# Substitutions in a minibinder against an Acinetobacter META domain

How does a small protein grip the exposed edge of a strand? Backbone hydrogen bonds can align the partners, but side chains must then fit a surface that mixes small nonpolar groups with long charged ones. The META domain-containing protein from Acinetobacter poses this problem to a 67-residue minibinder. All structures and outcomes here come from computer prediction, with no laboratory measurement.

Target sequence: MLTWIVTQINDVKYKADPQQSDVPSLIFDNTQLSGTDGCNRLMGGYAVKGTQITFSEIAKTRRACLSPTNLPDKFTNALNQVTQYKVSETELKLMDSNKNTVLEFKTQR

Starting binder: MKFKPSDSIEVFKDKNGKLFLKLPGEPLREVKKEKNSNGETFYFVDLPDYVSDKVVDEILKKIKELL

Modelled complex:
């Protein structure tokens, strides 16, 4: 099971540091999506068809966070635009309908 | 009746400097903190599922007022 740590939201790059609690991450397991937006835990479903990916029924915990980076909102807004994906052994890209990359991740090993 | 959750929301410090949140009808909740990799402090508190985004914003505003 691989943890995908965010490295870029739109055109802004971030360090993929798994020790920081405020860094967004995702885990894809069978049909289940889980992870964090840097503040709240995320749980939901996903389905893929070719290069298309669809998220379903994403629920979050209810935590109020005063974050100096505002990463949780930026991550969530980008995640809502995703319709397509591209993945290799070490990188995951999530893209909008125009194939613009809105999220990039690297694996945590 | 003009009852709003924000009218009853309280955030305060105790004698040890710990931050707490009181929501109407809820037990007292501690506002926790952690440091990120840059040494910056990240504050957070778990909330009941019924809390709206507007109320979250008000809670954050009250936390900022005490910092």
């Amino acid at each position: 099971m691989l943890t995908w740590i965010v490295t870029q939201i739109n055109d802004v790059k971030y360090k993929a540091d798994p020790q920081q609690s405020d860094v967004p991450s995702l885990i894809f397991d069978n049909t289940q999506l889980s992870g964090t937006d840097g503040c709240n835990r995320l749980m939901g479903g996903y389905a893929v068809k070719g290069t298309q990916i669809t998220f379903s029924e994403i629920a979050k915990t209810r935590r109020a966070c005063l974050s100096p980076t505002n990463l949780p909102d930026k991550f969530t807004n980008a995640l809502n635009q995703v319709t397509q994906y591209k993945v290799s052994e070490t990188e995951l890209k999530l893209m909008d309908s125009n194939k613009n990359t809105v999220l990039e991740f690297k694996t945590q090993r | 009746m003009k009852f709003k959750p924000s009218d009853s929301i309280e955030v305060f410090k105790d004698k040890n400097g710990k931050l707490f949140l009181k929501l109407p009808g809820e037990p007292l909740r501690e506002v926790k903190k952690e440091k990120n990799s840059n040494g910056e402090t990240f504050y957070f508190v778990d909330l009941p599922d019924y809390v709206s985004d507007k109320v979250v914003d008000e809670i954050l505003k009250k936390i900022k007022e005490l910092l």

The binder's fourth strand pairs with the target's Arg62 to Leu66 stretch, and its helix lies against the same segment. Every substitution is made in the binder, and each round is compared with the parent, the best design so far.

## Round 1: proline in place of Glu34, aspartate in place of Phe44

Q: Glu34 hydrogen-bonds to target Ser21, and Phe44 rests against target Arg63 and Cys65. What follows from replacing both?

A: The pair is predicted to be neutral, so the parent stays. The binder shifts, Pro34 makes no lasting contact, and Asp44 forms a salt bridge with target Arg62. Binder Phe42 gains contacts while Leu47 loses its backbone bond to that arginine, so gains and losses may cancel.

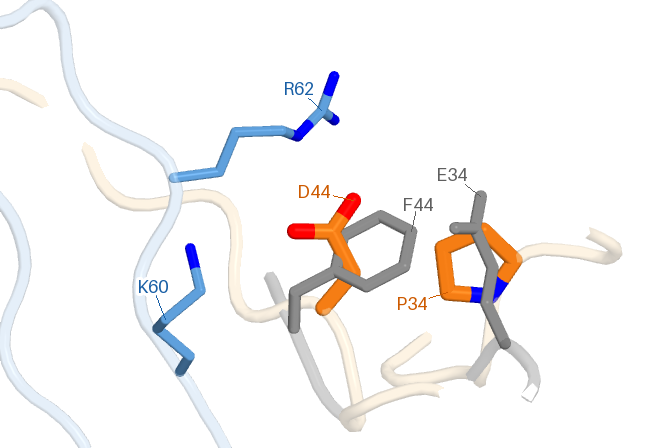
Asp44 and Pro34 with target Lys60 and Arg62, the old binder overlaid on the new pose; old side chains are gray, new ones orange and target residues blue. Here and below, any dashes link polar atoms that lie close in one sampled model; a bond that most other predictions lack is treated as absent in the text.

## Round 2: tyrosine in place of Ser37, tryptophan in place of Asp53

Q: Ser37 touches target Gln20, and Asp53 forms a salt bridge with target Arg62. How do aromatic rings fare here?

A: They are predicted to improve binding, and the variant becomes the parent. In a shifted pose, Tyr37 keeps the Gln20 contact and adds a backbone hydrogen bond to target Asp22. Trp53 lies against Arg62, which also gains a bond from binder Asp49's backbone. Rings can pair well with arginine, but either substitution could be responsible.

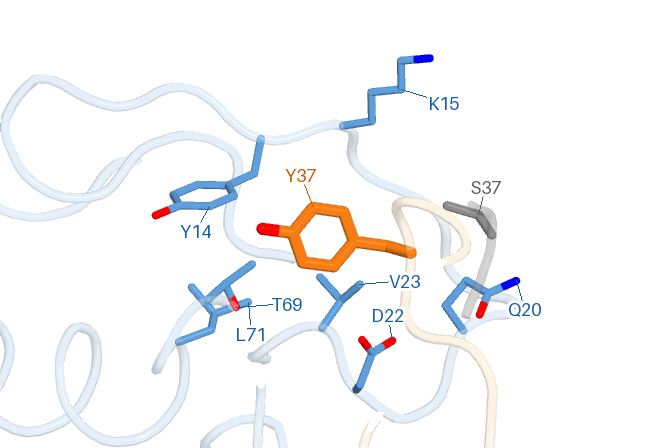
Tyrosine in place of Ser37, near target Tyr14, Gln20, Asp22 and Thr69.

## Round 3: proline in place of Phe42

Q: Phe42, in the pairing strand, contacts target Asp22 and Ser67. What does proline do there?

A: It is predicted to be strongly deleterious, leaving no reliable model of the complex. Proline lacks an amide hydrogen and restricts the backbone, so it probably distorts the strand.

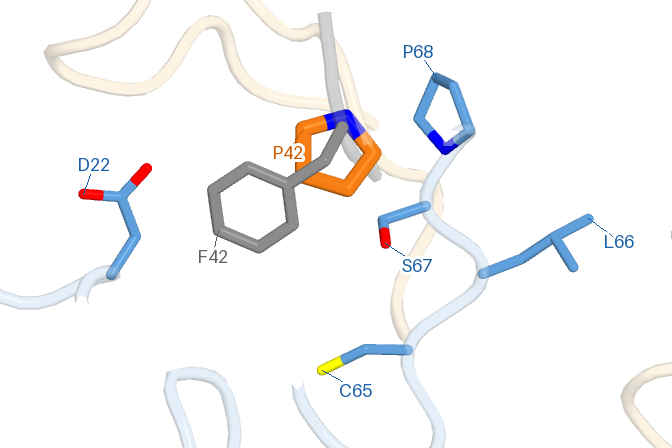
Proline in place of Phe42, near target Asp22, Cys65 and Ser67.

## Round 4: aspartate in place of Tyr43, glycine in place of Val45

Q: Tyr43 and Val45 pair their backbones with target Leu66 and Ala64, and Tyr43 also leans on Leu66. Do their side chains matter?

A: The variant scores far below the parent, and its placement is uncertain. Aspartate and glycine both favor strands poorly, which may weaken the pairing, though their effects cannot be separated.

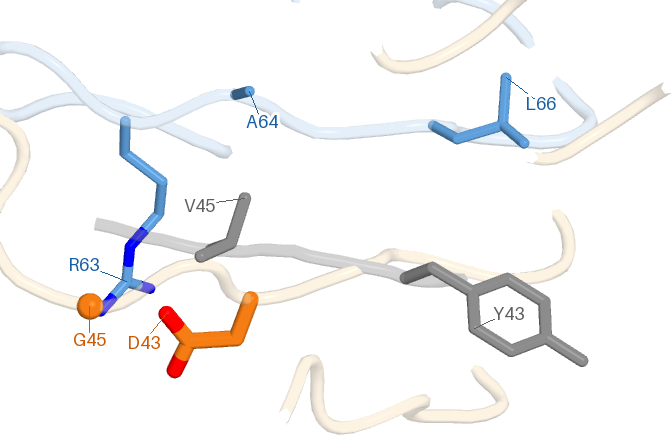
Asp43 and Gly45 overlaid on the parent's pose, with target Arg63, Ala64 and Leu66.

## Round 5: glutamate in place of Val51

Q: Val51, in the loop before the helix, hydrogen-bonds to target Arg62 through its backbone. How does an acid fare near that arginine?

A: It is predicted to impair binding severely, and no dependable pose emerges. The contacts do not explain this; perhaps valine helps hold the loop in shape.

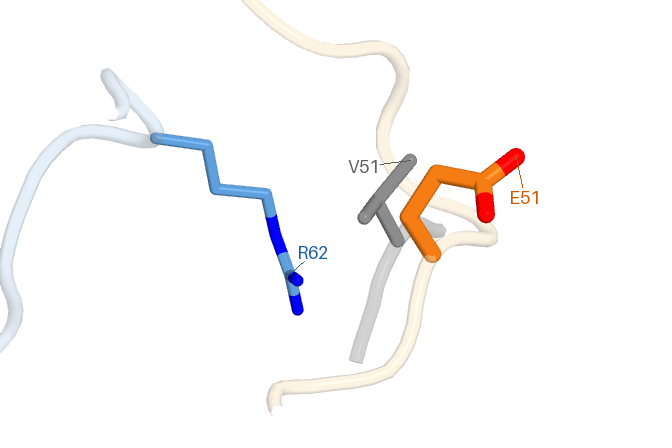
Glutamate in place of Val51, with target Arg62.

## Round 6: glutamine in place of Leu47

Q: Leu47, just past the strand, pairs its backbone with target Arg62 and touches target Ala64. What about a polar residue of similar size?

A: Glutamine is predicted to destabilize the complex greatly, and the binder cannot be placed with confidence. An amide is probably a poor partner for alanine's methyl group.

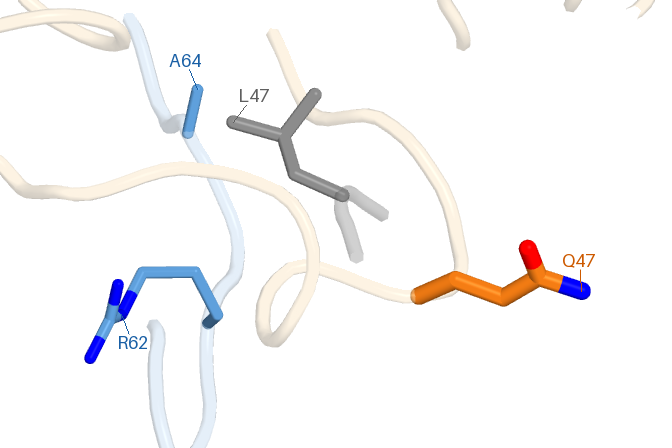
Gln47 overlaid on the parent's pose, with target Arg62 and Ala64.

## Round 7: glutamine in place of Val45

Q: Val45 meets target Ala64 backbone to backbone. What happens when only this side chain changes?

A: The design scores far below the parent, without a trustworthy pose. Glutamine could form the same bond, so valine's compact, nonpolar shape likely supports the strand or the binder's own packing.

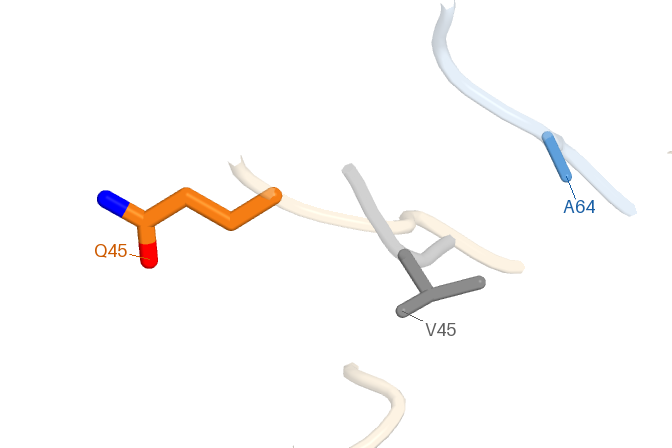
Gln45 overlaid on the parent's pose, with target Ala64.

## Round 8: isoleucine in place of Val45, leucine in place of Val56

Q: Both valines meet target Ala64, Val45 by its backbone and Val56 from the helix. What does an extra carbon on each do?

A: The pair is predicted to be deleterious. Ile45 keeps the backbone bond, Leu56 touches target Arg62 as well as Ala64, and binder Glu34 gains a hydrogen bond to target Ser21. These contacts do not account for the decline, though crowding is possible.

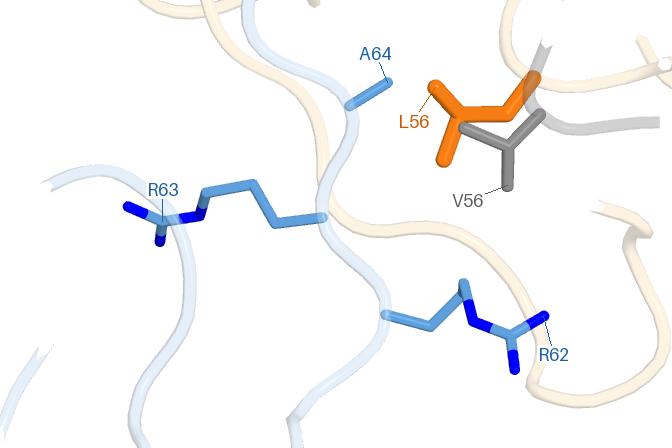
Leucine in place of Val56, with target Arg62, Arg63 and Ala64.

## Round 9: leucine in place of Phe42, tryptophan in place of Asp46

Q: Phe42 touches target Asp22 and Ser67, while Asp46 forms a salt bridge with target Arg63. How does this pair compare?

A: A large loss of binding is predicted, with no credible pose. Tryptophan cannot keep the salt bridge, a plausible cause, but leucine may contribute.

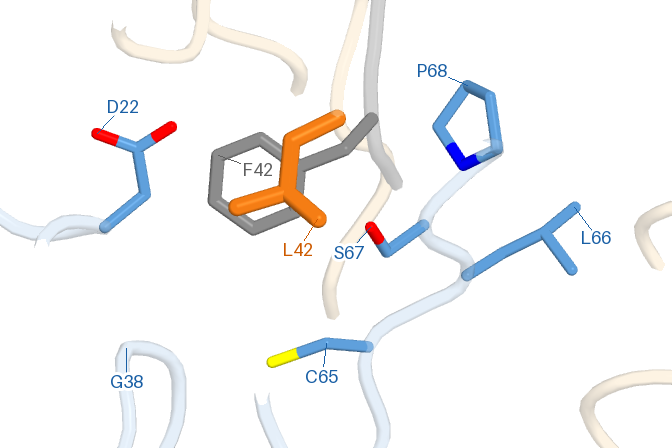
Leucine in place of Phe42, near target Asp22, Cys65, Ser67 and Pro68.

## Round 10: arginine in place of Glu34, threonine in place of Asn36

Q: In the third strand, Glu34 grazes target Ser21, and Asn36 brushes target Gln20, Asp22, Pro68 and Thr69. What comes of changing these light contacts?

A: The pair is predicted to be beneficial and is carried forward. Arg34 still only grazes Ser21, but Thr36 settles against Pro68. Binder Tyr37 now reaches target Thr69, and Phe42 reaches target Cys39. Closer packing may explain the gain, although neither substitution is tested alone.

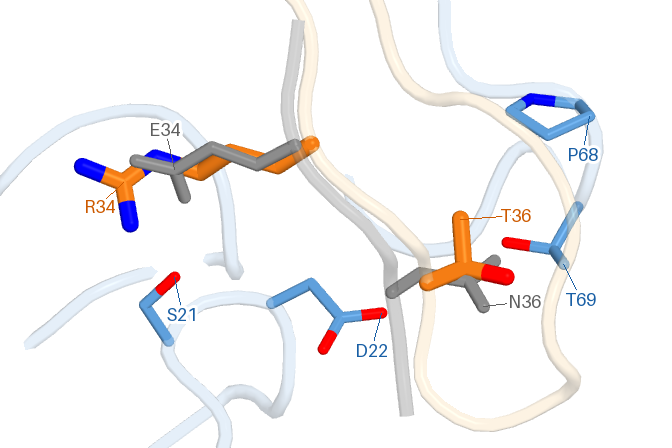
Thr36 and Arg34, with target Ser21, Asp22, Pro68 and Thr69.

## Round 11: tyrosine in place of both Phe42 and Asp46

Q: Phe42 now contacts target Cys39, Cys65, Ser67 and Pro68, and Asp46 still pairs with target Arg63. What do tyrosines do?

A: They are predicted to destabilize the complex severely, leaving its arrangement unresolved. As in round 9, the acid is removed while position 42 changes, so the lost salt bridge is a suspect but not an established cause.

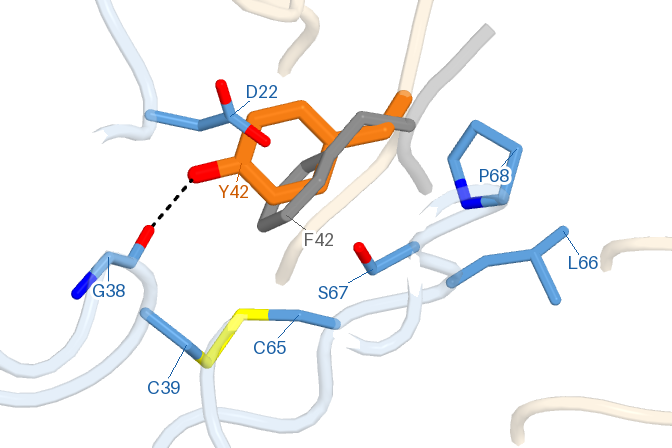
Tyrosine in place of Phe42, near target Cys39, Cys65, Ser67 and Pro68.

## Round 12: phenylalanine in place of Glu40, tryptophan in place of Pro48

Q: Glu40, in the pairing strand, rests on target Pro68, and Pro48 skims target Arg62. What is the effect of rings at both sites?

A: This variant scores far below the parent and has no well-defined pose. Added bulk or the loss of proline's rigidity in the loop could be responsible.

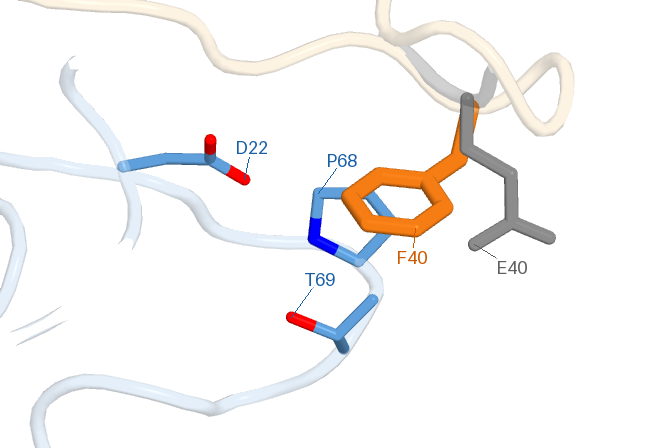
Phe40 overlaid on the parent's pose, with target Asp22, Pro68 and Thr69.

## Round 13: arginine in place of Lys62

Q: The binder's Lys62, on the helix, has no persistent target contact. Does a different positive side chain matter?

A: The substitution is predicted to be neutral and is not kept. The new arginine also makes no lasting contact and preserves the charge, which probably explains the result.

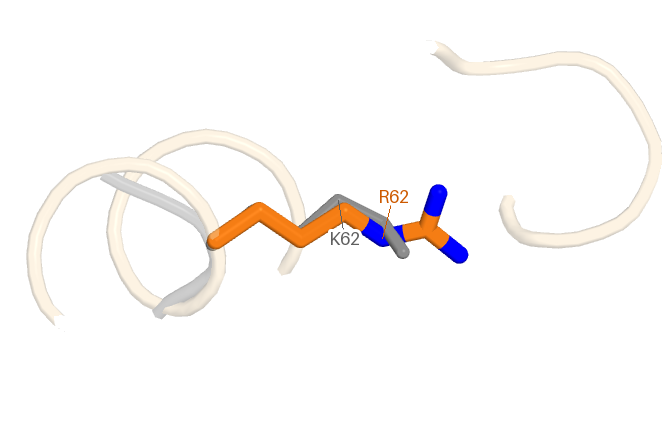
Arginine in place of binder Lys62, with no target residue near enough to draw.

## Round 14: proline in place of Phe42, isoleucine in place of Leu47

Q: Phe42 sits against target Cys39, Cys65, Ser67 and Pro68, while Leu47 meets target Arg62 and Ala64. What happens when both change?

A: The pair is predicted to impair binding greatly, and no reliable pose is found. Proline alone did the same in round 3, so this says little about isoleucine.

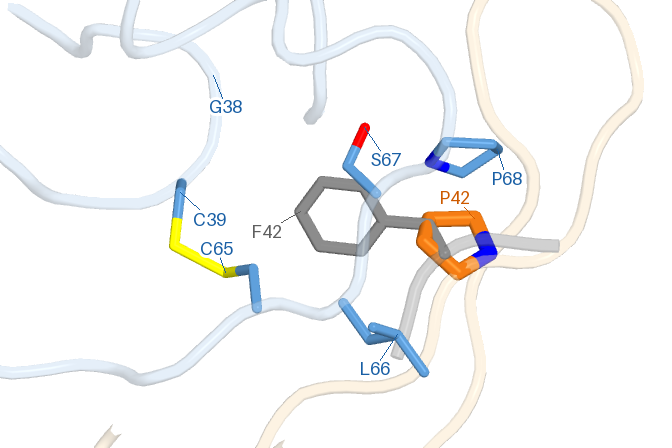
Proline in place of Phe42, near target Cys39, Cys65, Ser67 and Pro68.

## Round 15: isoleucine in place of Glu40, tyrosine in place of Leu47

Q: Glu40 touches target Pro68, and Leu47 lies against target Arg62 and Ala64. How do a branched chain and a ring fare?

A: Together they are predicted to be highly deleterious, with the binder's position left uncertain. Tyrosine may be too large beside Ala64, but the loss of Glu40, shared with round 12, could also matter.

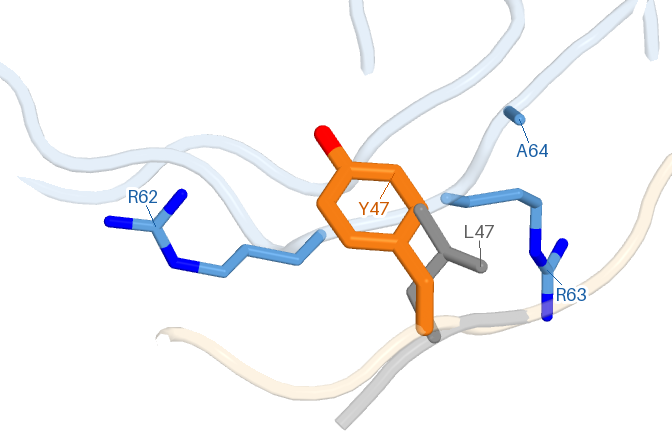
Tyrosine in place of Leu47, with target Arg62, Arg63 and Ala64.

## Round 16: lysine in place of Thr36

Q: Thr36 rests on target Pro68, near the acidic target Asp22. What does a positive charge bring?

A: Lysine scores below the parent. It forms a salt bridge with Asp22 but leaves Pro68, and binder Tyr37 loses its Asp22 backbone bond and its contacts with target Tyr14 and Thr69. The ion pair apparently costs more than it supplies.

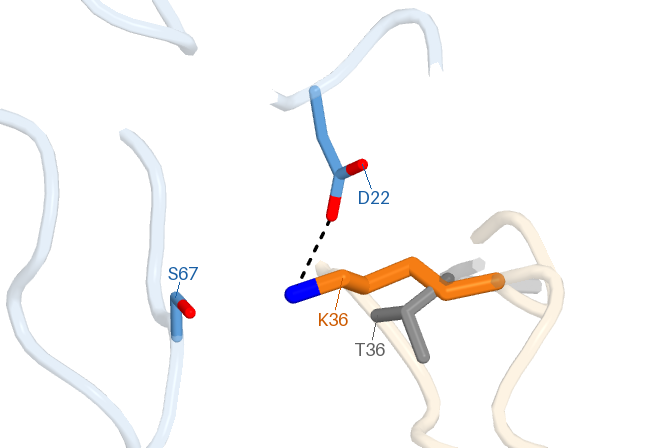
Lysine in place of Thr36, with target Asp22 and Ser67, the old binder overlaid on the new pose.

## Round 17: methionine in place of Phe42

Q: Phe42's ring touches target Cys39, Cys65, Ser67 and Pro68. How does a flexible, sulfur-bearing chain compare?

A: Methionine is predicted to stabilize the complex greatly, and this design becomes the parent. Met42 gives up Cys39 but keeps the other contacts, while binder Thr36 gains target Asp22 and Thr69. The slender chain may let its neighbors seat more closely.

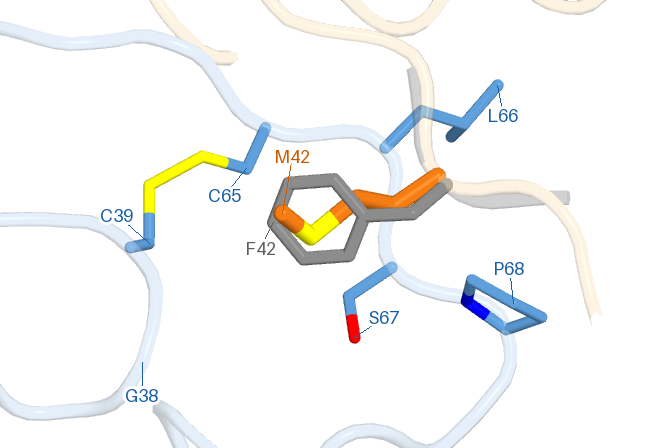
Methionine in place of Phe42, near target Cys39, Cys65, Ser67 and Pro68.

## Round 18: isoleucine in place of Met42

Q: Met42 lies across target Cys65, Ser67 and Pro68. What about a branched nonpolar residue of similar size?

A: Isoleucine scores far below the parent. It retains only Ser67, and binder Thr36 loses target Pro68 and Thr69. An unfavorable approach of binder Arg34 to target Arg63 also disappears, without rescuing the design. Reach and flexibility seem to matter here beyond hydrophobicity.

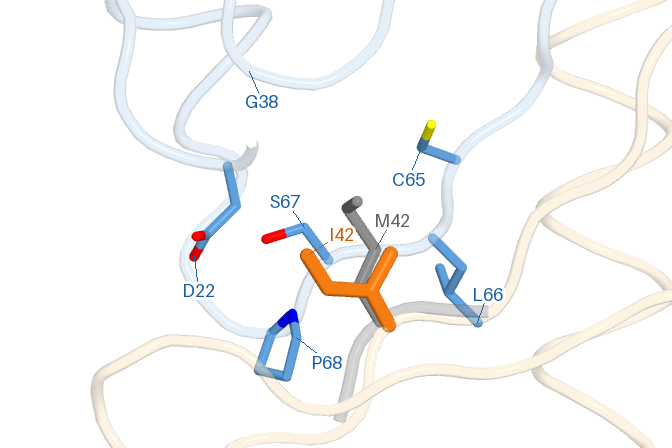
Isoleucine in place of Met42, near target Cys65, Ser67 and Pro68.

## What this target wants

The best design is that of round 17, carrying Arg34, Thr36, Tyr37, Met42 and Trp53. Its interface is modelled with confidence, and it is predicted to bind far better than the start.

Final binder: MKFKPSDSIEVFKDKNGKLFLKLPGEPLREVKKRKTYNGETMYFVDLPDYVSWKVVDEILKKIKELL

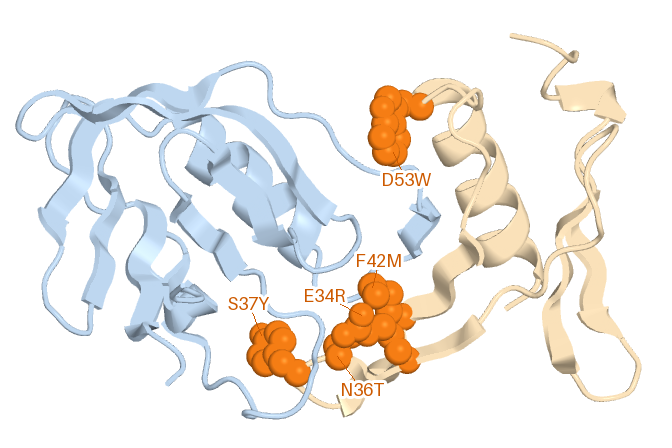
The final complex, with the target pale blue, the binder pale orange and side chains that differ from the start as orange spheres.

The predictions favor preserving the backbone pairing of binder Tyr43, Val45 and Leu47 with target Leu66, Ala64 and Arg62. Compact nonpolar side chains suit binder positions 45, 47 and 51, while Val56 and Leu60 cover target Ala64 from the helix. Keeping binder Asp46 opposite target Arg63 and Glu40 against target Pro68 looks prudent, though neither is changed alone.

Binder position 42 does best with unbranched, flexible methionine across target Cys65, Ser67 and Pro68. The favored design also places a small threonine at 36 against target Pro68, tyrosine at 37 against target Tyr14, Val23, Thr69 and Leu71, and tryptophan at 53 against target Lys60 and Arg62, although each arrives as part of a pair.

The predictions argue against proline or isoleucine at 42, glutamine at 45 or 47, glutamate at 51, and enlarging Val45 and Val56 together. They also disfavor a salt bridge at 36 that comes at the expense of the packing around it.